The target was an SDR family NAD(P)-dependent oxidoreductase from Bradyrhizobium: MFVGVFLGMKHVLPVMLKQNKGSIINTASIAGLVGSPMIAVYSASKHAVIGLTKSAAWECTGTGVRVNCVCPGMIESRMLSTILQGRSGGNAPPPIEKIVDRIPARRLGLASEVASVVAFLASDEASYVSGSAYTVDGGRTAA

The starting design was an 88-residue minibinder: MFELIRAIFEALLRRGNFPVVVLNMASDDDPNHGIILTVNLDDDGRITVIVQAVADDDDDDDDVRRFRDRVDDLAKEFKREIRELQRQ

Predicted complex (target, then binder):
């Protein structure tokens, strides 16, 4: 998990620093900000992505390069939608109602909603945003 | 992962206000897989895209080969979309 982000950064940072411009957005998760039971290795990996992001942002000091990450919460996907629509007795994951009950927005997010934040972080409108772990989670981690 | 990468690519194209963007994604399904999406808008207004798979160097692993093939297909898809957009 975090090995891919580390290798990606190692590959692209030297090029971007020579160009003195650009925006790197790594994908983390809200599991990188808080503890999450039953997924300790996943959570540790996402914490490392946030750490790598912050360290890389400092290494880009004085250049035109910004480094941030997004931390998605529970996002709707084709696989999740298929499971919820095809649910039958006895072996299904928790109902969607129980999952979203723990989210202030009371729904899953959309891939397009995460994408909008990434596009903002990529744009010149985010010129003073670097080293951020930007949540897109419907308020799930605002506690 | 691939649903999100597509959504991000489309959002970048729609917004249009970016210098050079590198999206660095790790797979949620496989800890050793990742994708680097690089999108560049140059001084001429041309958009270029590179989609690179990040995986172990073991090319004998069937899972790694399938992942790289799927990333290659995605790269071709995005390049076609850019070519069509810029012909108009």
């Amino acid at each position: 998990m975090f090995v891919g982000v580390f290798l990606g950064m190692k590959h692209v940072l030297p090029v971007m620093l020579k160009q003195n411009k650009g925006s790197i957005i790594n994908t983390a998760s809200i599991a990188g900000l808080v503890g999450s039971p039953m997924i300790a290795v996943y959570s540790a990996s996402k914490h490392a992505v946030i750490g790598l992001t912050k360290s890389a942002a400092w290494e880009c000091t004085g250049t035109g390069v910004r480094v941030n990450c997004v931390c998605p919460g529970m996002i709707e996907s084709r696989m999740l939608s298929t499971i919820l629509q095809g649910r039958s007795g006895g072996n299904a994951p928790p109902p969607i109602e129980k999952i979203v009950d723990r989210i202030p927005a009371r729904r899953l997010g959309l891939a397009s909603e995460v994408a909008s934040v990434v596009a903002f972080l990529a744009s010149d409108e985010a010129s003073y945003v670097s080293g951020s772990a930007y949540t897109v989670d419907g308020g799930r981690t605002a506690a | 992962m691939f649903e999100l990468i597509r959504a991000i690519f489309e959002a970048l194209l729609r917004r249009g206000n970016f210098p050079v963007v590198v999206l660095n994604m790790a797979s949620d399904d496989d800890p050793n897989h990742g994708i680097i999406l690089t999108v560049n808008l140059d001084d001429d207004g041309r958009i270029t895209v590179i989609v690179q798979a990040v995986a172990d160097d073991d090319d004998d692993d069937d899972d790694v080969r399938r992942f790289r093939d799927r990333v290659d297909d995605l790269a071709k898809e995005f390049k076609r979309e850019i070519r069509e957009l810029q012909r108009q």

The site centred on a target strand, Ser23 to Thr27, which paired with the binder's first strand. Target helices flanked it, one bearing Gly4, Val5 and Gly8, the other presenting Ala111, Ala115 and Ala119 to the binder's first helix. All structures and effects on binding below are a model's predictions, presumably reasonable but never measured.

## Mutant 1

L4W/L12F enlarged two leucines of the first helix, Leu4 against target Ala111 and Val114, and Leu12 against target Ala119. The pair was predicted to destabilize the complex strongly. Trp4 added target Thr27 and Pro72, and Phe12 target Ala122, but binder Arg15 lost target Phe120. The rings may have crowded a close-fitting helix.

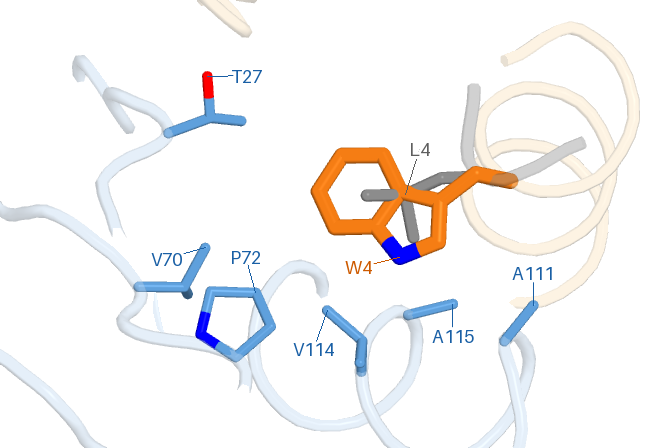
L4W (old side chain gray, new orange) beside target Thr27, Pro72, Ala111 and Val114 (blue). Throughout, dashed lines are the polar contacts of just the one model drawn; some don't hold up in repeat predictions, and the text doesn't count them.

## Mutant 2

F18L/L23I altered residues resting on target Ala122 and Ile25, respectively. Predicted stability was essentially unchanged. Both replacements kept their partners, suggesting that neither contact required a particular hydrophobic shape.

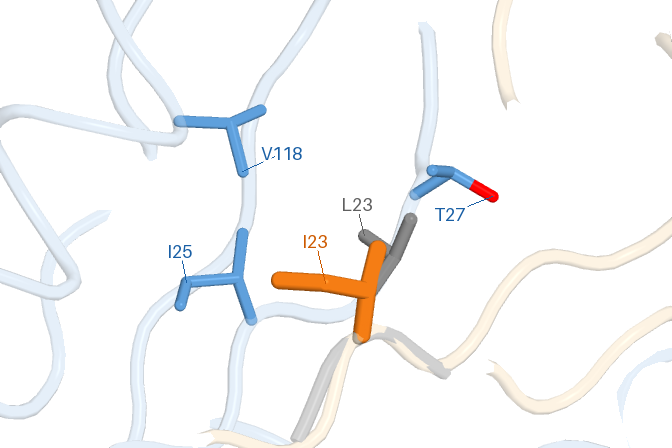
L23I beside target Ile25, Thr27 and Val118.

## Mutant 3

In I8V/A11P/I36L, Ile8 had touched target Ala115 and Val118, Ala11 target Ala115, and second-strand Ile36 target Gly8. The computed result was severe destabilization. Val8 kept its partners and Leu36 added target Val12, but Pro11 left target Ala115. Proline, which breaks helical hydrogen bonding, was the likeliest cause, though not tested alone.

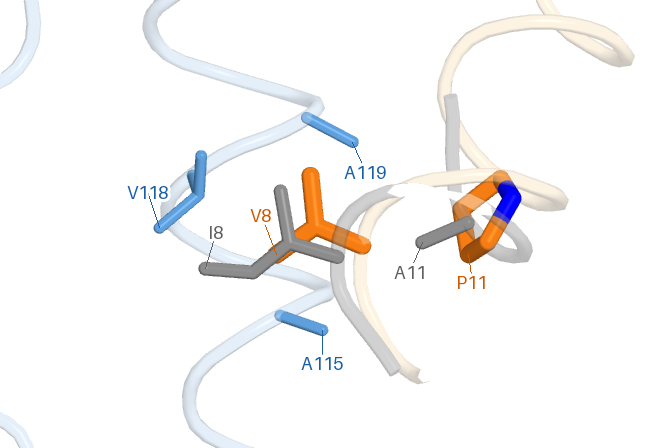
I8V/A11P facing target Ala115, Val118 and Ala119.

## Mutant 4

L12F/D28V/I36T changed the residues lying against target Ala119, Tyr42 and Gly8, respectively. The complex was predicted to be far less stable. Val28, in a loop, added target Ile83, and Thr36 kept its partner. Phe12 again reached target Ala122 while binder Arg15 lost target Phe120, casting suspicion on bulk at position 12.

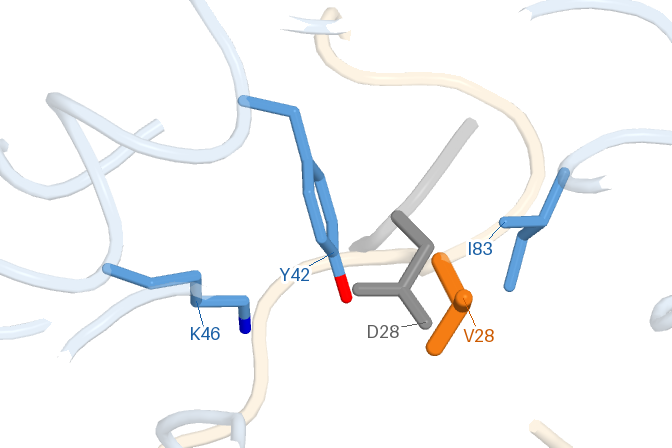
D28V near target Tyr42, Lys46 and Ile83.

## Mutant 5

A7M/I8F/L23M replaced Ala7 on target Ala111, Ile8 on target Ala115 and Val118, and Leu23 on target Ile25. These edits were predicted to destabilize the complex. Met7 added target Ser112, Phe8 added target Val114, and Met23 switched to target Val118. Binder Leu12 lost target Ala119, as though larger neighbours had lifted the helix.

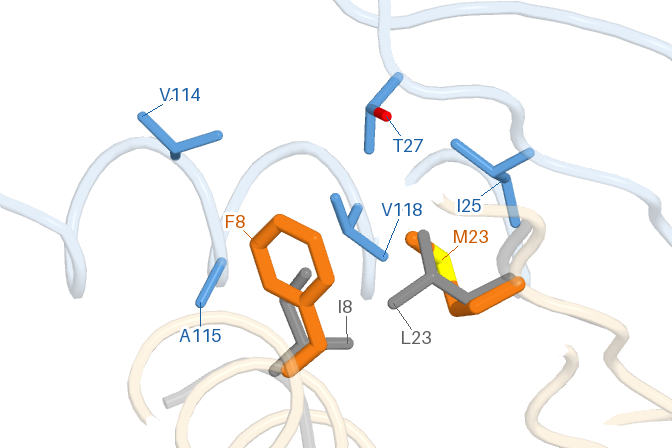
I8F/L23M near target Ile25, Val114, Ala115 and Val118.

## Mutant 6

A11L/V20L enlarged Ala11, which faced target Ala115, and Val20, whose backbone bonded to target Ser23. Destabilization was predicted. Leu11 gained target Ser116 and Ala119, and Leu20 target Met16, yet binder Arg15 again lost target Phe120, perhaps through crowding beneath the helix.

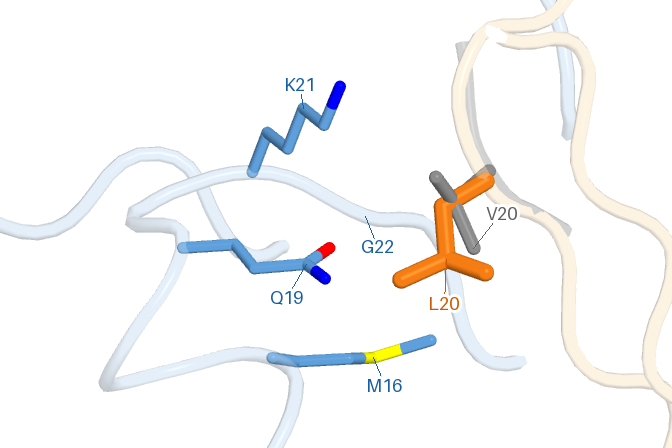
V20L near target Met16, Gln19 and Lys21.

## Mutant 7

N24I/L74A replaced Asn24, which touched target Val5 and hydrogen-bonded to target Asn26, and Leu74, a second-helix residue without steady target contact. The modelled complex was destabilized. Ile24 nevertheless lay against target Val5, Gly8, Met9 and Ile24, with backbone bonds to target Ile25 and Thr27. Ala74 remained outside the interface but may have weakened the binder's own packing.

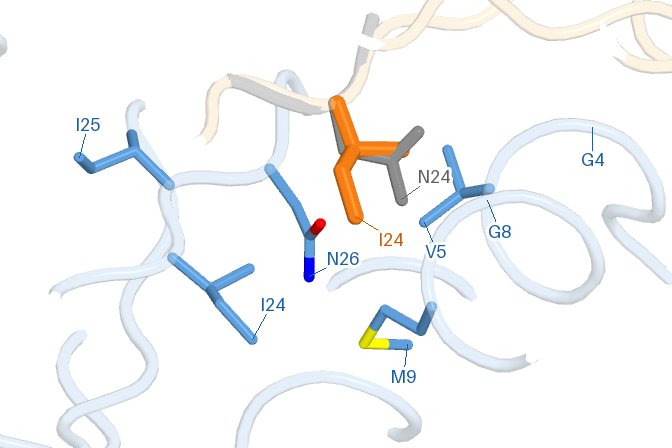
N24I among target Val5, Gly8, Met9 and Asn26.

## Mutant 8

V20A/L23V/V54I edited three strand residues: Val20, paired with target Ser23; Leu23, on target Ile25; and Val54, on target Gly4. The predicted effect was neutral. Ala20 kept the backbone bond, Val23 only grazed target Ile25 and Val118, and Ile54 moved to target Leu7. Preserved strand pairing may explain the tolerance.

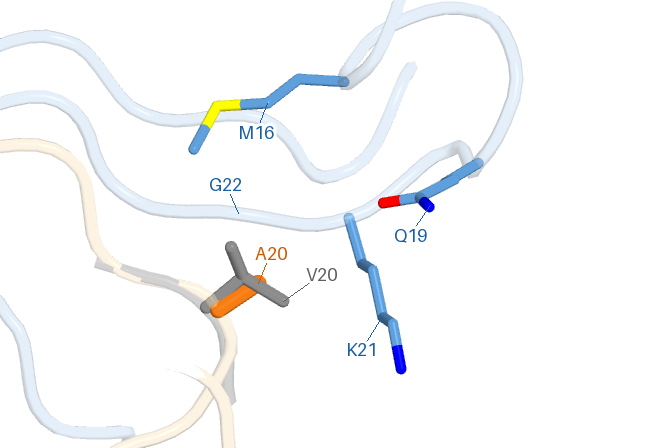
V20A near target Met16, Lys21 and Gly22.

## Mutant 9

H33R/L41V changed a loop residue and a second-strand residue, neither in lasting contact with the target. Computed stability hardly moved, consistent with both replacements also staying clear of the interface.

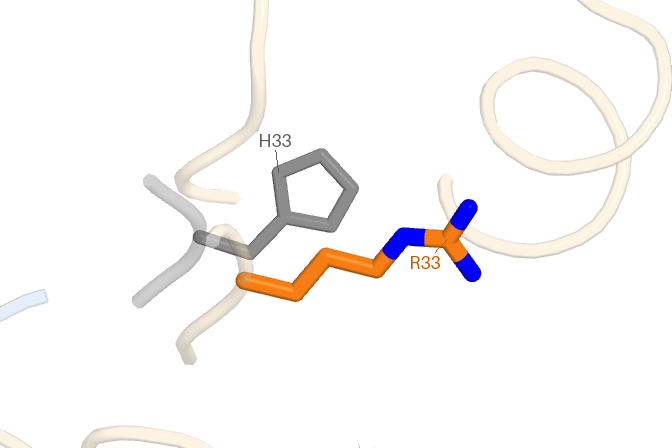
H33R, with no target residue close enough to draw.

## Mutant 10

V20E/V22S made two first-strand valines polar. Their backbones had paired with target Ser23 and Ile25, and Val22 also touched target Val12. The edits were predicted neither to stabilize nor to destabilize the complex. Glu20 met target Met16 and hydrogen-bonded to target Gln19, while Ser22 kept its predecessor's contacts. Backbone pairing survived and probably mattered most here.

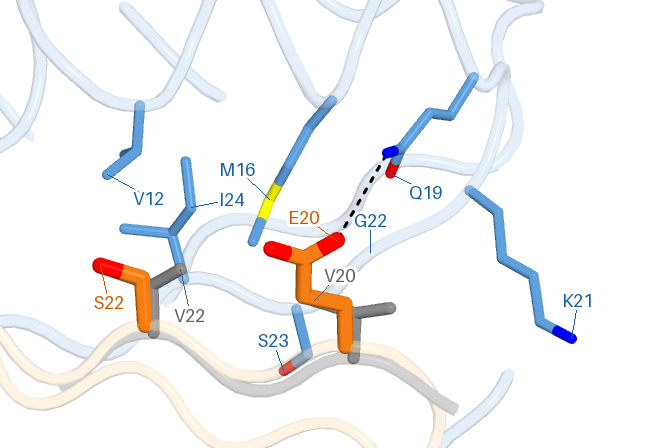
V20E/V22S beside target Val12, Met16, Gln19 and Ser23.

## Mutant 11

I8R/A26Q replaced Ile8, against target Ala115 and Val118, and Ala26, against target Met1. Strong destabilization was predicted, and the binder could not be placed reliably. No new contacts could therefore be read, although burying arginine's charge against a nonpolar surface was a plausible cause.

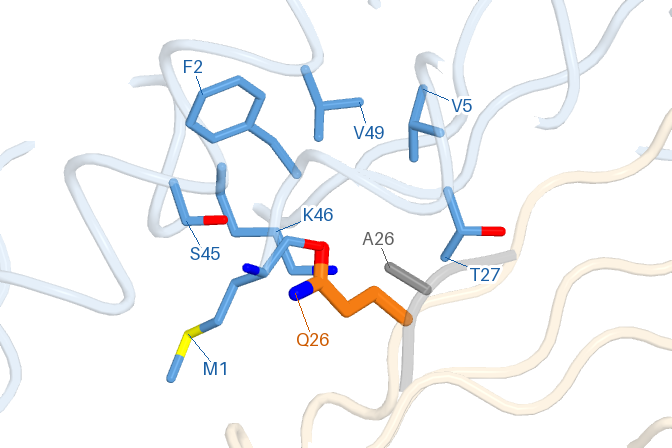
A26Q near target Met1, Val5 and Thr27.

## Mutant 12

V21A/V54I shortened Val21, which brushed target Ser23, Ile25 and Ala122, and lengthened Val54, on target Gly4. The pair was predicted to stabilize the complex and replaced the starting design as the running best. Ile54 reached target Leu7 and His11, Ala21 made only glancing contact, and binder Asn17 gained a backbone bond to target Asp124. Since V54I had appeared in a neutral mutant, the smaller Ala21 may have helped, perhaps by letting the binder settle closer.

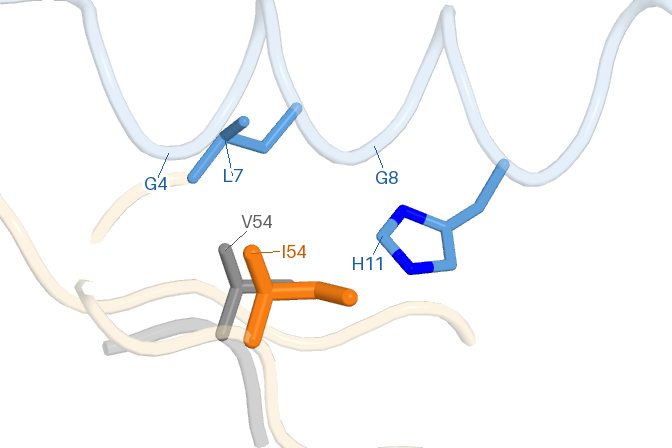
V54I beside target Gly4, Leu7 and His11.

## Mutant 13

R15F/V22W/N32Y was built on this new background. Arg15 had formed a salt bridge with target Glu125 and a hydrogen bond with target Ser123, Val22 lay against target Val12, Met16 and Ile24, and Asn32 grazed target Val3. Predicted stability fell sharply. Phe15 kept its packing but neither polar bond, Trp22 lost target Met16 and Ile24, and Tyr32 made no steady contact. Both the missing charge and the bulky indole could have contributed.

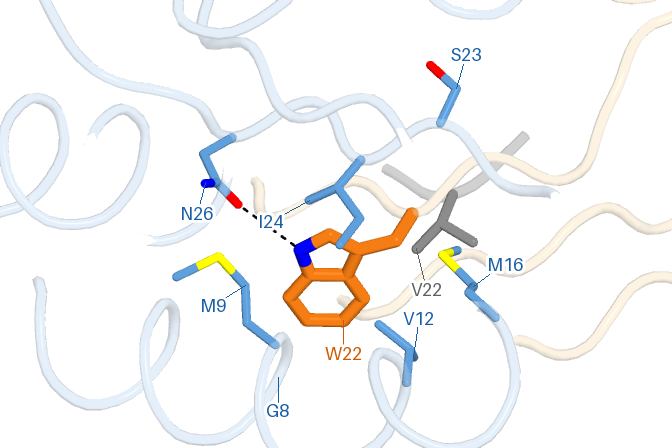
V22W among target Val12, Met16 and Ile24.

## Mutant 14

V20H/N24I replaced Val20, now against target Met16 and Lys21, and Asn24, hydrogen-bonded to target Val5 and Asn26. The modelled complex was about as stable as the running best. His20 touched target Gly22, and Ile24 fitted among target Val5, Gly8, Met9 and Ile24. Nonpolar packing apparently offset the lost side-chain hydrogen bonds.

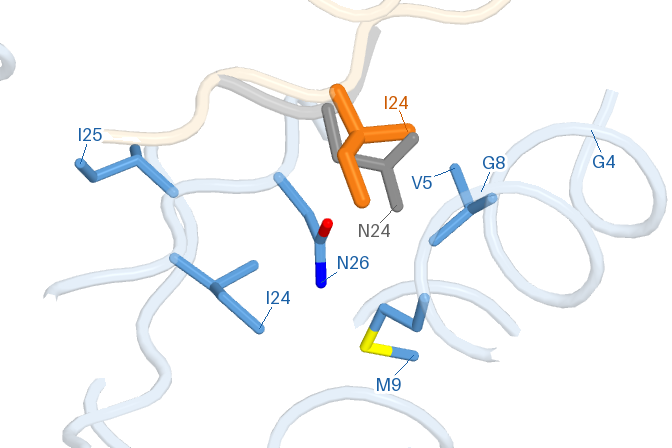
N24I beside target Val5, Met9, Ile24 and Asn26.

## Mutant 15

L23Y/N24Y substituted Leu23, which skimmed target Ile25 and Thr27, and Asn24, which lay against target Val5, Gly8 and Asn26. No appreciable change in stability was predicted. The binder shifted, however: Tyr23 took over the backbone bonds to target Ile25 and Thr27, and Tyr24 rested on target Thr27. The strand seemed to accommodate the rings by slipping locally.

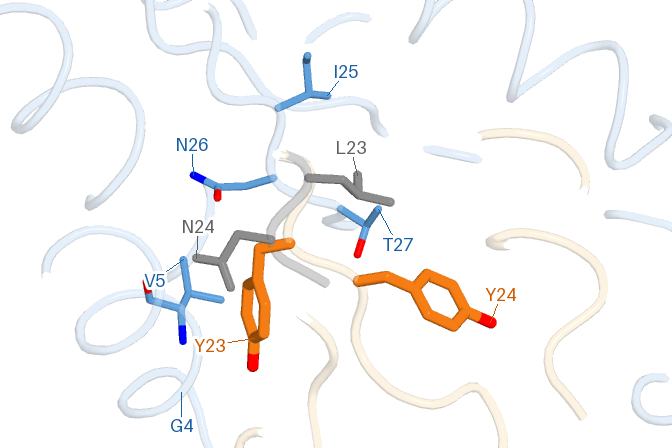
L23Y/N24Y near target Val5, Asn26 and Thr27, with the old binder overlaid on the new pose.

## Mutant 16

In E3H/N17Y/I54N, Glu3 had brushed target Ser77, Asn17 had engaged target Ser123 and Asp124, and Ile54 had touched target Leu7 and His11. The combination was predicted to destabilize the complex. His3 met target Ala111, but Tyr17 disengaged, Asn54 only grazed target Gly4, and binder Arg15 lost target Phe120 and Ser123. Loosening on both flanks was probably responsible.

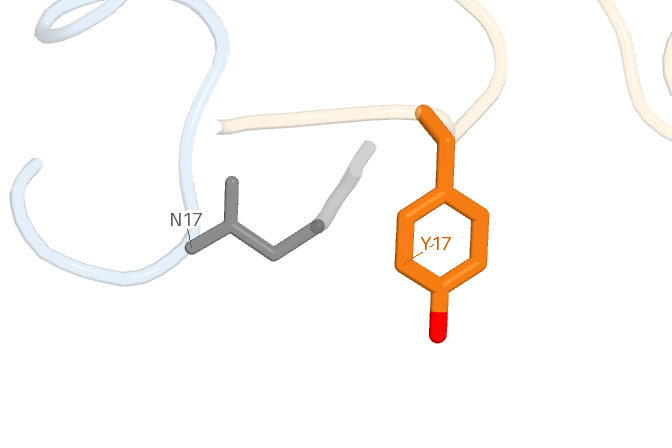
N17Y, with the old binder overlaid on the new pose and no target residue close enough to draw.

## Mutant 17

L23V/N24I/A26P changed Leu23, lightly touching target Ile25 and Thr27; Asn24, bonded to target Val5 and Asn26; and Ala26, now skimming target Gly4, Val5 and Thr27. Stabilization was predicted, and all three edits entered the running best. Val23 remained peripheral, Ile24 packed as in earlier mutants, and Pro26 settled against target Met1 and Val5. The first two edits had appeared in neutral mutants, so proline's packing and rigidity may have tipped the balance, though it was never isolated.

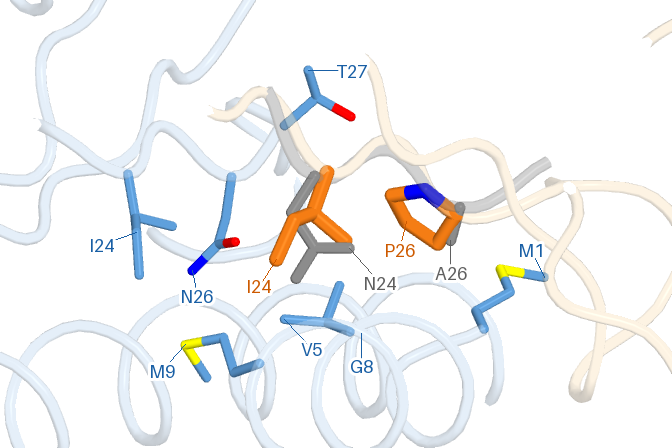
N24I/A26P against target Met1, Val5, Gly8 and Met9.

## Mutant 18

D30N/D56P replaced two loop aspartates that lacked steady target contacts. The edits were predicted to stabilize the complex and were carried forward. Neither new residue engaged the target, so contacts did not explain the gain. Reduced repulsion within the acidic loops, or a stiffer backbone, might have contributed.

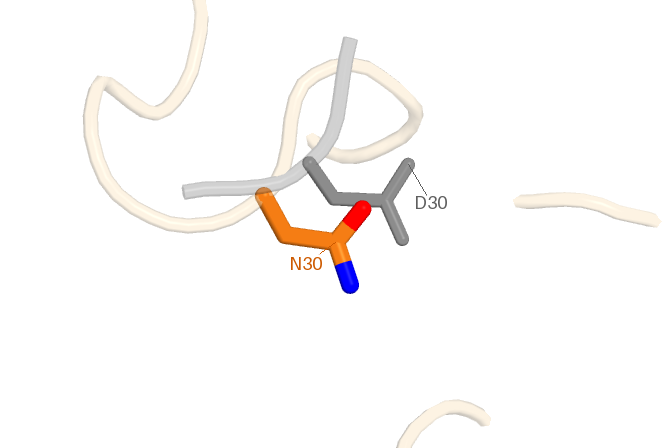
D30N, with no target residue near enough to show.

## Mutant 19

L4I/L12R revisited Leu4, on target Ala111 and Val114, and Leu12, on target Ala119. The modelled complex was greatly destabilized. Arg12 lost contact, Ile4 moved to target Ala115, and binder Ile8 moved to target Ala119. The helix apparently slid by about a turn, perhaps to keep the charge exposed.

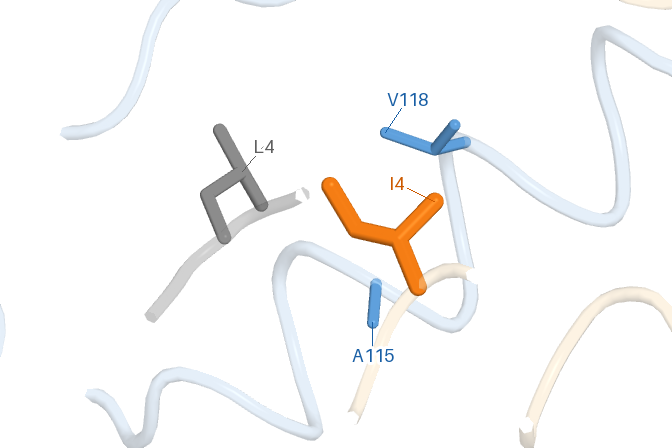
L4I near target Ala115 and Val118, with the old binder overlaid on the new pose.

## The resulting design

The best design overall was mutant 18, carrying V21A/L23V/N24I/A26P/D30N/V54I/D56P and predicted to form a far more stable complex than the start: MFELIRAIFEALLRRGNFPVAVVIMPSDDNPNHGIILTVNLDDDGRITVIVQAIAPDDDDDDDVRRFRDRVDDLAKEFKREIRELQRQ

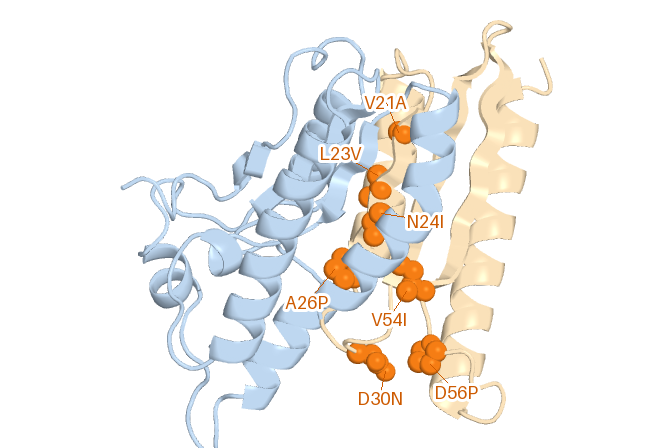
The final complex, with the target pale blue, the binder pale orange and side chains differing from the start as orange spheres.

Against the target's alanine-rich helix, the predictions favored a snug aliphatic face of binder Leu4, Ala7, Ile8, Ala11 and Leu12, followed by Arg15 bridging to target Glu125. Every mutant that placed extra bulk, charge or proline on that aliphatic face was predicted to be less stable, even when it gained contacts.

Along the target strand, they favored backbone pairing through binder positions 20, 22 and 24. Positions 20 and 23 tolerated varied side chains, and position 22 accepted valine or serine, whereas tryptophan there was suspect. The preferred combination had a small Ala21, nonpolar Ile24, Pro26 and Ile54 facing the target's N-terminal helix, Asn17 bonded to target Asp124, Asp28 engaging target Tyr42 and Lys46, and fewer acidic loop residues outside the interface. Because edits always came together, these preferences were firmer for the combinations than for any single residue.